Engineer: Which surface does this minibinder cover on its target, a CHC2 zinc finger domain-containing protein from Phocaeicola?

Target: MTIDEIKSVSIYQWMQENNYGSGTKRGKNVFYNSPLRSESDPSFVVNTKDNLWHDFGSRDGGNLINLVEKLNPSWSEHQVLSYLENQIREKNLQFNEDYNARIKEEEEEKQQWLEGKCAEREEQLNQEAHCLLQGLHTPEGCSIQSEHLPFHDKCKEE

Starting binder: SMLDRLGLRLMRAMHDGKYDEAIRILREILEAAKSASREDIEIAIYHIRQIADGPPEEPMDRTIRELERLL

Structure prediction before any mutation:
Amino acid sequence: MTIDEIKSVSIYQWMQENNYGSGTKRGKNVFYNSPLRSESDPSFVVNTKDNLWHDFGSRDGGNLINLVEKLNPSWSEHQVLSYLENQIREKNLQFNEDYNARIKEEEEEKQQWLEGKCAEREEQLNQEAHCLLQGLHTPEGCSIQSEHLPFHDKCKEE
Amino acid sequence: SMLDRLGLRLMRAMHDGKYDEAIRILREILEAAKSASREDIEIAIYHIRQIADGPPEEPMDRTIRELERLL
């Protein structure tokens, strides 16, 4: 799995499957006693809209990878990622729907922007080719400054 | 700091569903922020934003806006 796929896994479900319970849900926020500190103070929140956690007592926060790092401070990054990949498979952990919807929208917007840039570049290249042909028939010619092929192959790939 | 203690009190009130108390604590945060450093105000805004996606949403959003005006 990629790091981005692991970050998309529901922290709320992860908490449930790791015996932290269902918490206290208030809108998009789920409150817990901190798993990082003493059990007597409800200072830990999971925001299910952004798929992030925050601990007000320690001023810490982050994604699921950061949470596992904080719970296991002696582990390397590789150990944290391997642990999570195994848990995701074994516990059938699901992606956060709100987070994934926003990421998908951001990717679609980026893709549309890239497609627009490729279309602009193709039109520019067509105009440059047209100017070159007119330069062959007209003494003034046309200015064409490109010395190498543009990145057309990137656009074709995605 | 005073804003740190108020933030923890806000968290407890929100966890317990004591929204009238949460609104009173938000007012205390605004008053304490008038004499707080810029850094402490920014931290308070950050913390309130992390719990603003639930009740009581309007007092939370209003408090964020008022804190931002102090910057």
């Amino acid at each position: 799995m990629t790091i981005d796929e692991i970050k998309s896994v529901s922290i709320y479900q992860w908490m449930q499957e790791n015996n932290y319970g269902s918490g206290t849900k208030r809108g998009k926020n789920v409150f817990y006693n901190s798993p990082l500190r003493s059990e007597s103070d409800p200072s830990f929140v999971v925001n299910t809209k952004d798929n992030l956690w925050h601990d007000f007592g320690s001023r810490d926060g982050g994604n699921l990878i950061n949470l596992v790092e904080k719970l296991n401070p002696s582990w390397s990054e590789h150990q944290v990622l391997s642990y999570l990949e195994n848990q995701i498979r074994e516990k059938n952990l699901q992606f956060n729907e709100d987070y994934n919807a926003r990421i998908k929208e951001e990717e679609e917007e980026k893709q549309q922007w890239l497609e627009g840039k490729c279309a602009e570049r193709e039109e520019q290249l067509n105009q440059e080719a047209h100017c070159l042909l007119q330069g062959l028939h007209t003494p003034e010619g046309c200015s064409i400054q490109s010395e190498h092929l543009p990145f057309h192959d990137k656009c074709k790939e995605e | 700091s005073m804003l740190d203690r108020l933030g923890l009190r806000l968290m407890r009130a929100m966890h317990d569903g004591k929204y009238d108390e949460a609104i009173r604590i938000l007012r205390e945060i605004l008053e304490a922020a008038k004499s707080a450093s810029r850094e402490d105000i920014e931290i308070a805004i950050y913390h309130i934003r992390q719990i603003a996606d639930g009740p009581p949403e309007e007092p939370m959003d209003r408090t964020i806006r008022e804190l931002e005006r102090l910057l």

Analyst: Its first and third helices lie across strands and loops bearing the target's hydrophobic F31, V45 and F56, bordered by H54 and the charged D41 and R59. All structures and binding effects here are computed rather than measured, and may be mistaken.

Engineer: Call the best binder so far the template. Its G7 grazes target F56, and its I43 rests against target R59. Are G7L and I43M predicted to reinforce the interaction?

Analyst: Yes, likely so, and both enter the template. L7 and M43 only brush those same partners, so the contacts don't explain the gain.

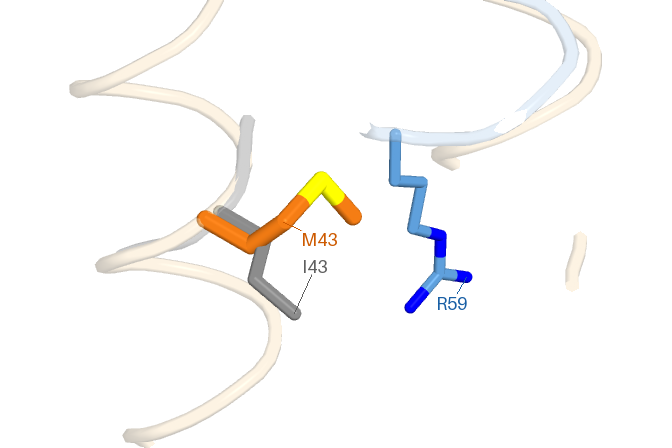
I43M beside target R59, with the old side chain gray, the new one orange and the target's residues blue. Dashes in these pictures mark polar contacts in a single prediction; some don't hold up in repeat predictions, and the text doesn't count them.

Engineer: P55, in a binder loop, leans on target R26. Is P55A worth synthesizing, judging by predicted affinity?

Analyst: No, it is predicted to bind far worse. Alanine makes no lasting contact, and backbone hydrogen bonds to target R26 and K28 disappear elsewhere. Proline's rigid ring may hold the loop in shape.

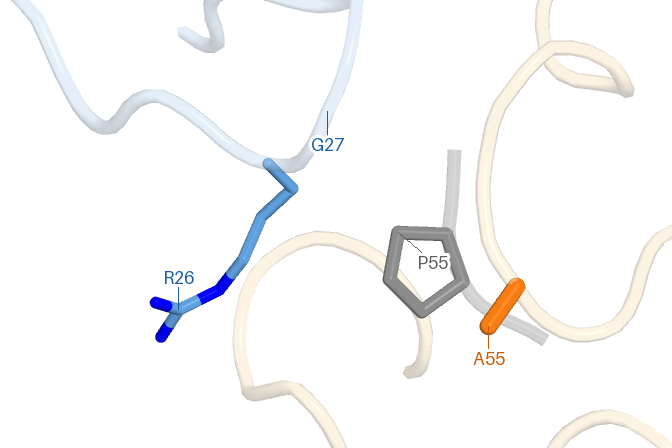
P55A beside target R26 and G27.

Engineer: First-helix H15 hydrogen-bonds to target T24 and R26 and touches F31 and P42; third-helix H47 meets target F56. Do H15K and H47K improve the binder?

Analyst: It appears so in the prediction, and both are carried forward. K15 loses the T24 hydrogen bond, K47 adds one to the backbone of target S58, and binder D40 gains a salt bridge to target R59. The new polar contacts may help, though neither mutation can be credited alone.

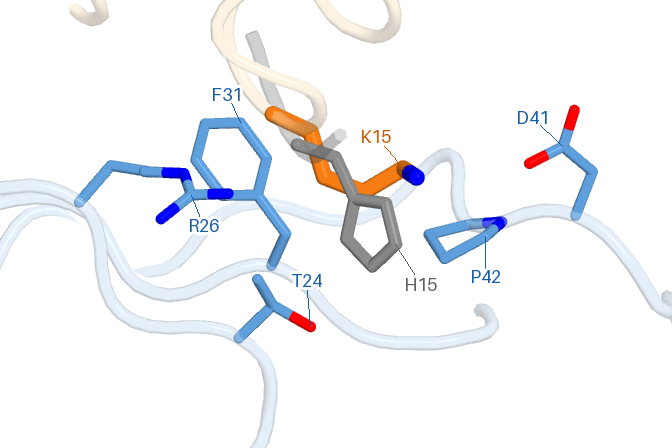
H15K among target T24, R26, F31 and P42.

Engineer: Binder M43 now lies against target R59. Would the binder be expected to hold on more firmly with M43F?

Analyst: No, less firmly, by prediction. Phenylalanine still meets R59, but binder M11 and R12 lose contacts with target V45 and D41. Perhaps the stiff ring shifts how the helices sit.

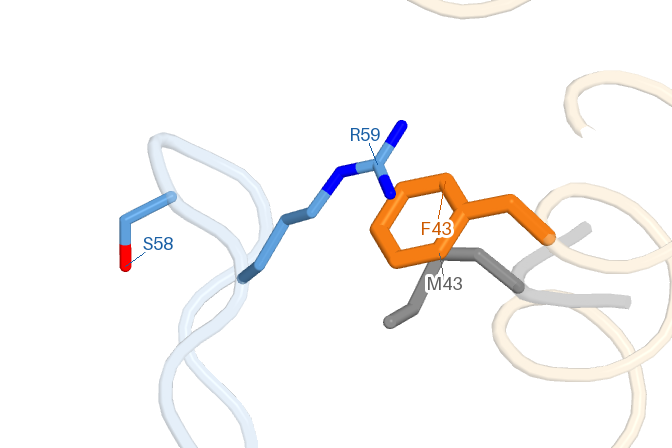
M43F near target S58 and R59.

Engineer: First-helix M14 skims target R26. Does M14Y, with M43E at the R59 contact, bring stronger modelled binding than the template's?

Analyst: No, predicted binding weakens. Y14 settles against target R26 and F31, while E43 touches R59 without forming a salt bridge. Binder L7 and I51 lose hydrophobic contacts, which may outweigh the additions.

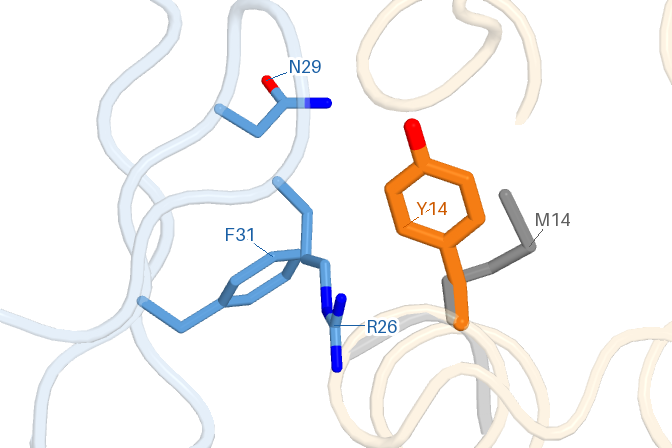
M14Y with target R26, N29 and F31.

Engineer: First-helix M11 nestles among target F31, S43, V45 and F56; third-helix Q50 hydrogen-bonds to target N47 and H54. Are M11L and Q50Y expected to strengthen the interaction?

Analyst: No, they are predicted to undermine it severely. L11 keeps the same partners. Y50 lies against target D50, L52 and H54 but gives up glutamine's side-chain hydrogen bonds. Leucine's branching or tyrosine's hydroxyl may fit poorly; this round cannot separate them.

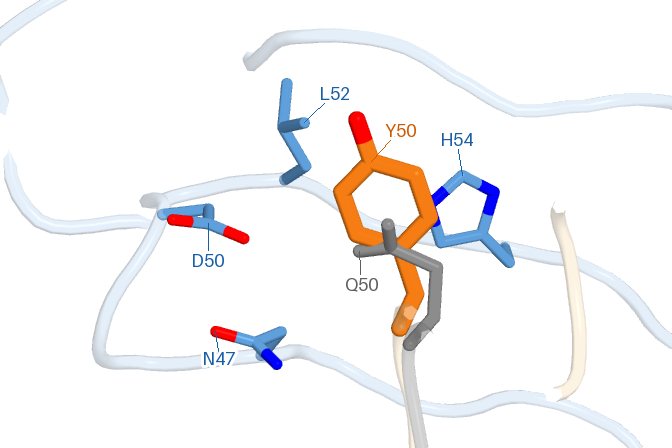
Q50Y among target N47, D50, L52 and H54.

Engineer: Binder K47 contacts target F56 and S58, and I51, a turn along, contacts target V45, F56 and N29. Is K47Y with I51S worth making?

Analyst: No, it is expected to bind much worse. Y47 reaches target H54, F56 and the D60 backbone, but S51 hardly meets the target. A small polar residue plausibly leaves the hydrophobic patch poorly covered, though tyrosine may share the blame.

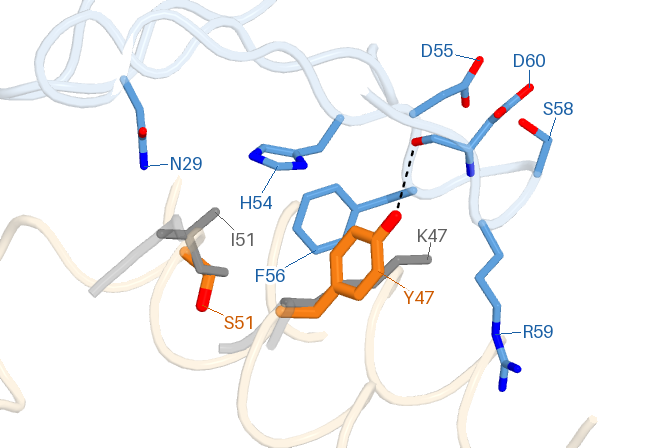
K47Y and I51S with target N29, H54, F56 and D60.

Engineer: In the first helix, R5 has no stable partner and L8 sits on target S43 and F56. Is the binder improved by R5E and L8M?

Analyst: It appears not; modelled binding worsens sharply. E5 stays free and M8 keeps leucine's partners. Hydrogen bonds rearrange elsewhere, but the contacts offer no clear cause for so large a drop.

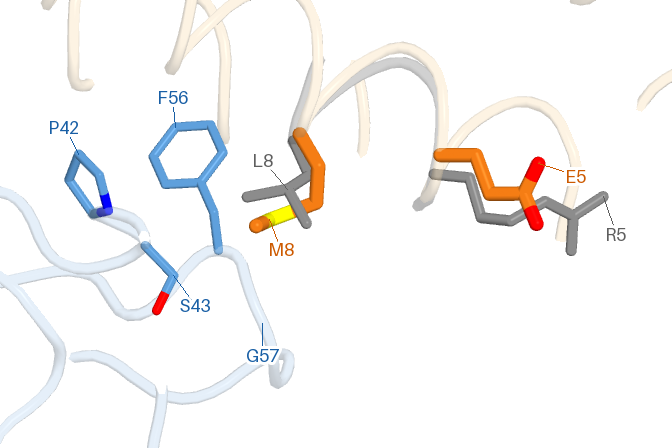
R5E and L8M with target P42, S43, F56 and G57.

Engineer: Back to binder Q50, hydrogen-bonded to target N47 and H54. Would Q50F be expected to give a firmer hold?

Analyst: Yes, a firmer one is predicted, and it joins the template. F50 spreads across target V45, N47, L52, W53, H54 and F56, while its backbone bonds to K28 and N47. Burying this largely hydrophobic surface probably more than repays the lost side-chain hydrogen bonds.

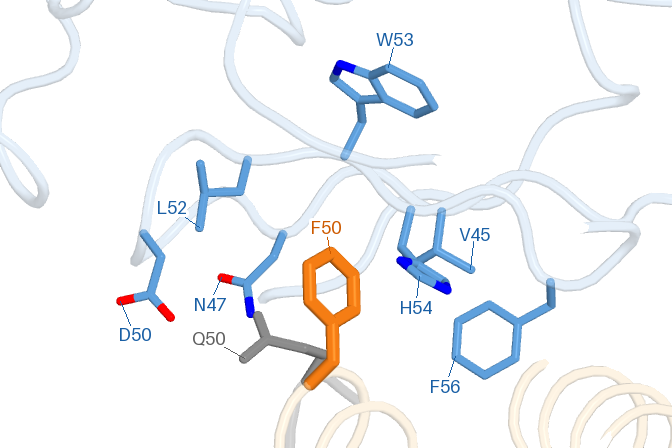
Q50F among target V45, N47, L52, W53, H54 and F56.

Engineer: The binder's loop residue D53 touches target K28 and hydrogen-bonds to its backbone. Does D53Y produce stronger predicted binding?

Analyst: No, computed binding roughly matches the template's, so D53 stays. Y53 bonds backbone to backbone with K28 and also reaches target N47 and K49. Extra contact along this polar edge seems to earn little.

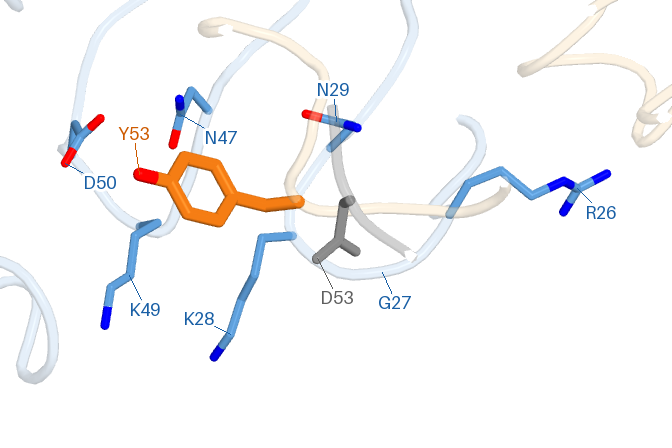
D53Y near target K28, N47 and K49.

Engineer: Binder F50 covers the patch around target V45, L52 and H54. Is F50L predicted to reinforce the interaction?

Analyst: No, it is expected to weaken it greatly. Leucine keeps target N47, H54 and F56 but loses V45, L52 and W53. It is presumably too small to span the site.

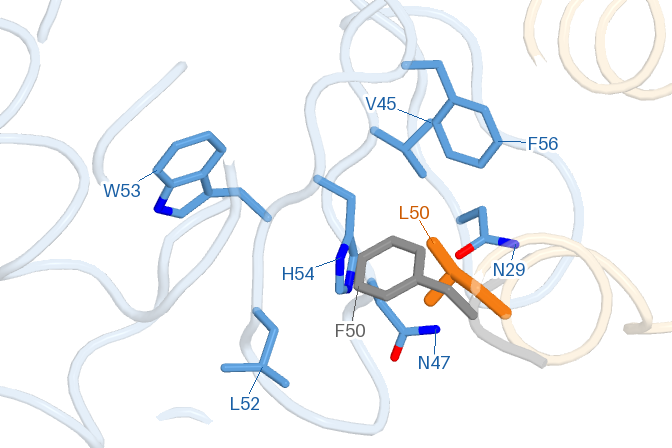
F50L among target V45, L52, W53 and H54.

Engineer: First-helix R12 forms a salt bridge with target D41 and hydrogen-bonds to the D41 and P42 backbones. Is R12H worth synthesizing?

Analyst: Probably not; predicted binding looks unchanged, and R12 remains. H12 simply rests on P42, while binder I51 gains target F31 and V45. Either that compensates, or arginine's bonds add little in competition with water.

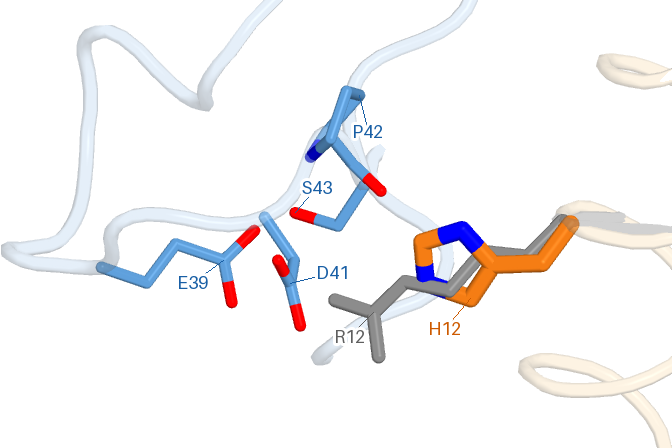
R12H beside target D41 and P42.

Engineer: Binder L7 only brushes target F56, while F50 fills the site by target L52 and H54. Do L7R and F50W improve things?

Analyst: Apparently not; expected binding falls steeply. R7 meets F56 but brings positive charge near target R59. W50 hydrogen-bonds to H54 yet leaves F56, and binder I51 and A52 lose backbone bonds. Repulsion, an oversized ring or both could be responsible.

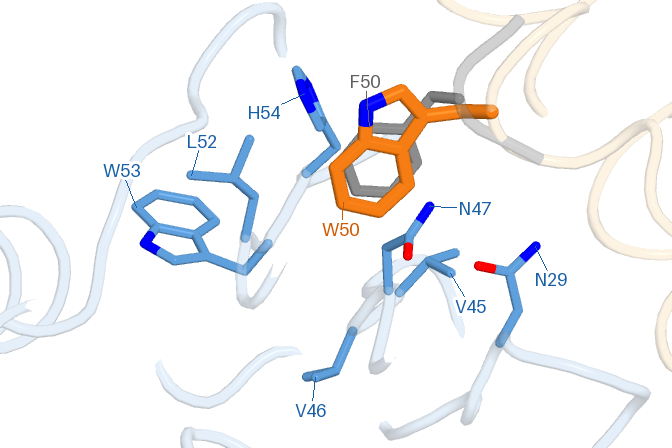
F50W among target V45, V46, L52 and H54.

Engineer: Binder R12 pairs with target D41, and K15 lies on target F31 and P42. Would R12N with K15V be expected to grip more firmly?

Analyst: No, far less firmly in the prediction. N12 scarcely reaches P42. V15 keeps lysine's partners and adds target T24, but binder F50, A52 and D53 lose their hydrogen bonds to target K28. Valine suits helices poorly and might alter the binder's seating, though its effect isn't isolated.

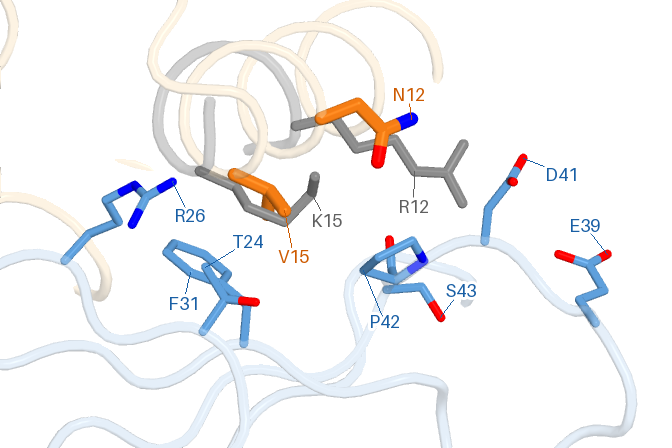
R12N and K15V with target T24, F31, D41 and P42.

Engineer: Binder K47 runs along target H54 and F56 and bonds to the S58 backbone. Does K47W bring stronger computed binding?

Analyst: No, modelled binding weakens. Tryptophan adds target D55 and R59 but loses the S58 bond, and binder E39 loses its salt bridge to R59. The bulky ring may crowd that target loop.

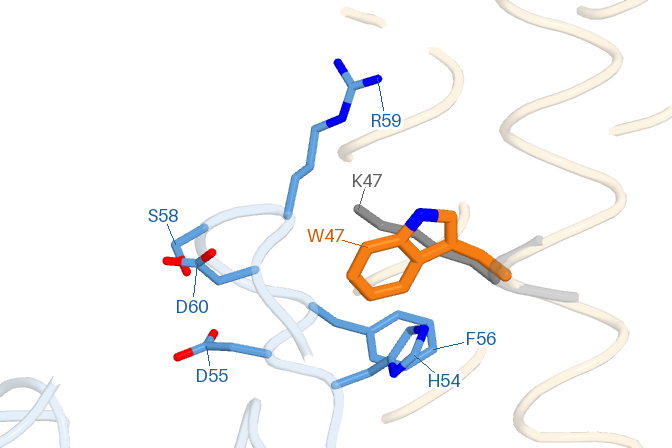
K47W among target H54, D55, F56, S58 and R59.

Engineer: Take binder R12, at target D41, together with K47, at target H54, F56 and S58. Are R12N and K47G expected to reinforce the interaction?

Analyst: No, they are predicted to leave it about as is, and the template stands. N12 and G47 only graze target P42 and F56, respectively, while binder I51 gains target F31. Both long side chains seem dispensable, which casts more suspicion on K15V earlier.

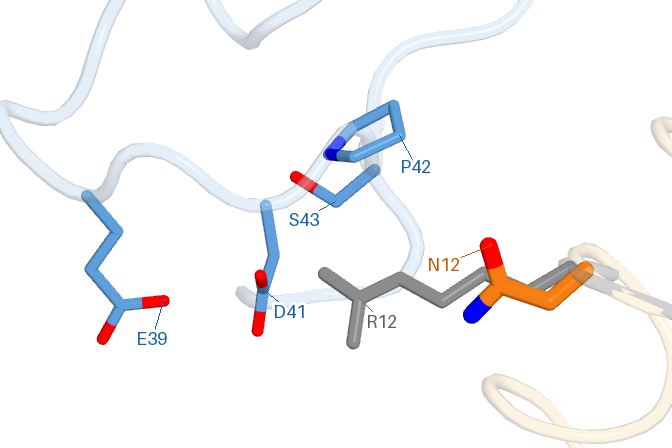
R12N beside target D41 and P42.

Engineer: Binder M11 touches target F31, S43, V45 and F56, and K15 touches target F31 and P42. Is M11S with K15Y worth making?

Analyst: No, its predicted binding is weaker. Y15 adds target T24, but S11 retains only F56. Losing methionine's reach into the hydrophobic center is a plausible cause, although tyrosine may contribute.

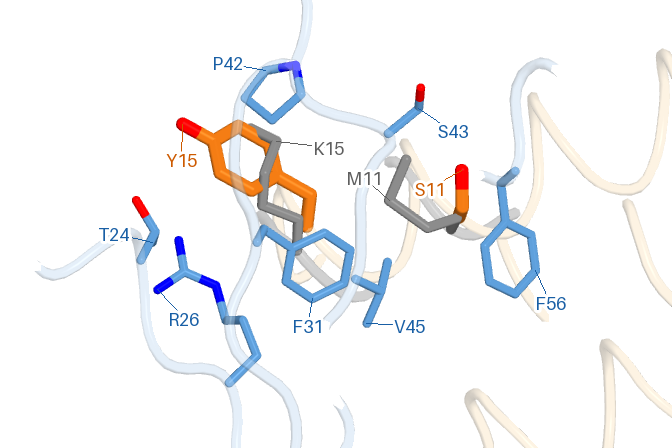
M11S and K15Y with target T24, F31, V45 and F56.

Engineer: Which design comes out best overall?

Analyst: The one carrying G7L, H15K, I43M, H47K and Q50F. It is predicted to bind far better than the start, with a confidently modelled interface.

Final binder: SMLDRLLLRLMRAMKDGKYDEAIRILREILEAAKSASREDIEMAIYKIRFIADGPPEEPMDRTIRELERLL

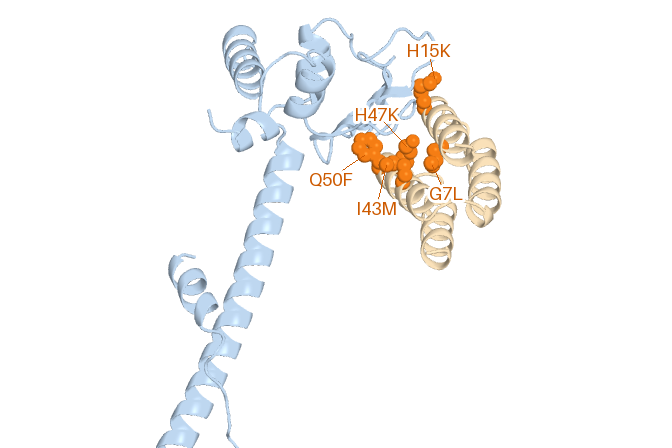
The final complex, with the target pale blue, the binder pale orange and side chains that differ from the start as orange spheres.

Engineer: So what does this target want from a binder?

Analyst: The predictions favor well-fitted hydrophobic cover. The clearest case is phenylalanine at binder position 50: leucine fares far worse, as do tyrosine and tryptophan, each alongside another mutation. Binder L8, M11 and I51 surround target F56 and look worth keeping, on evidence from paired mutations. Proline is favored at 55, in the loop that hydrogen-bonds to target K28.

At the edges, binder D4, E39 and D40 offer negative charge to target R59, with flexible M43 alongside. Lysines at 15 and 47 are favored as a pair, although 12 and 47 tolerate smaller residues together. The predictions discourage large aromatics at 43 and 47 and, less certainly, serine at 11 or 51, valine at 15 and positive charge at 7.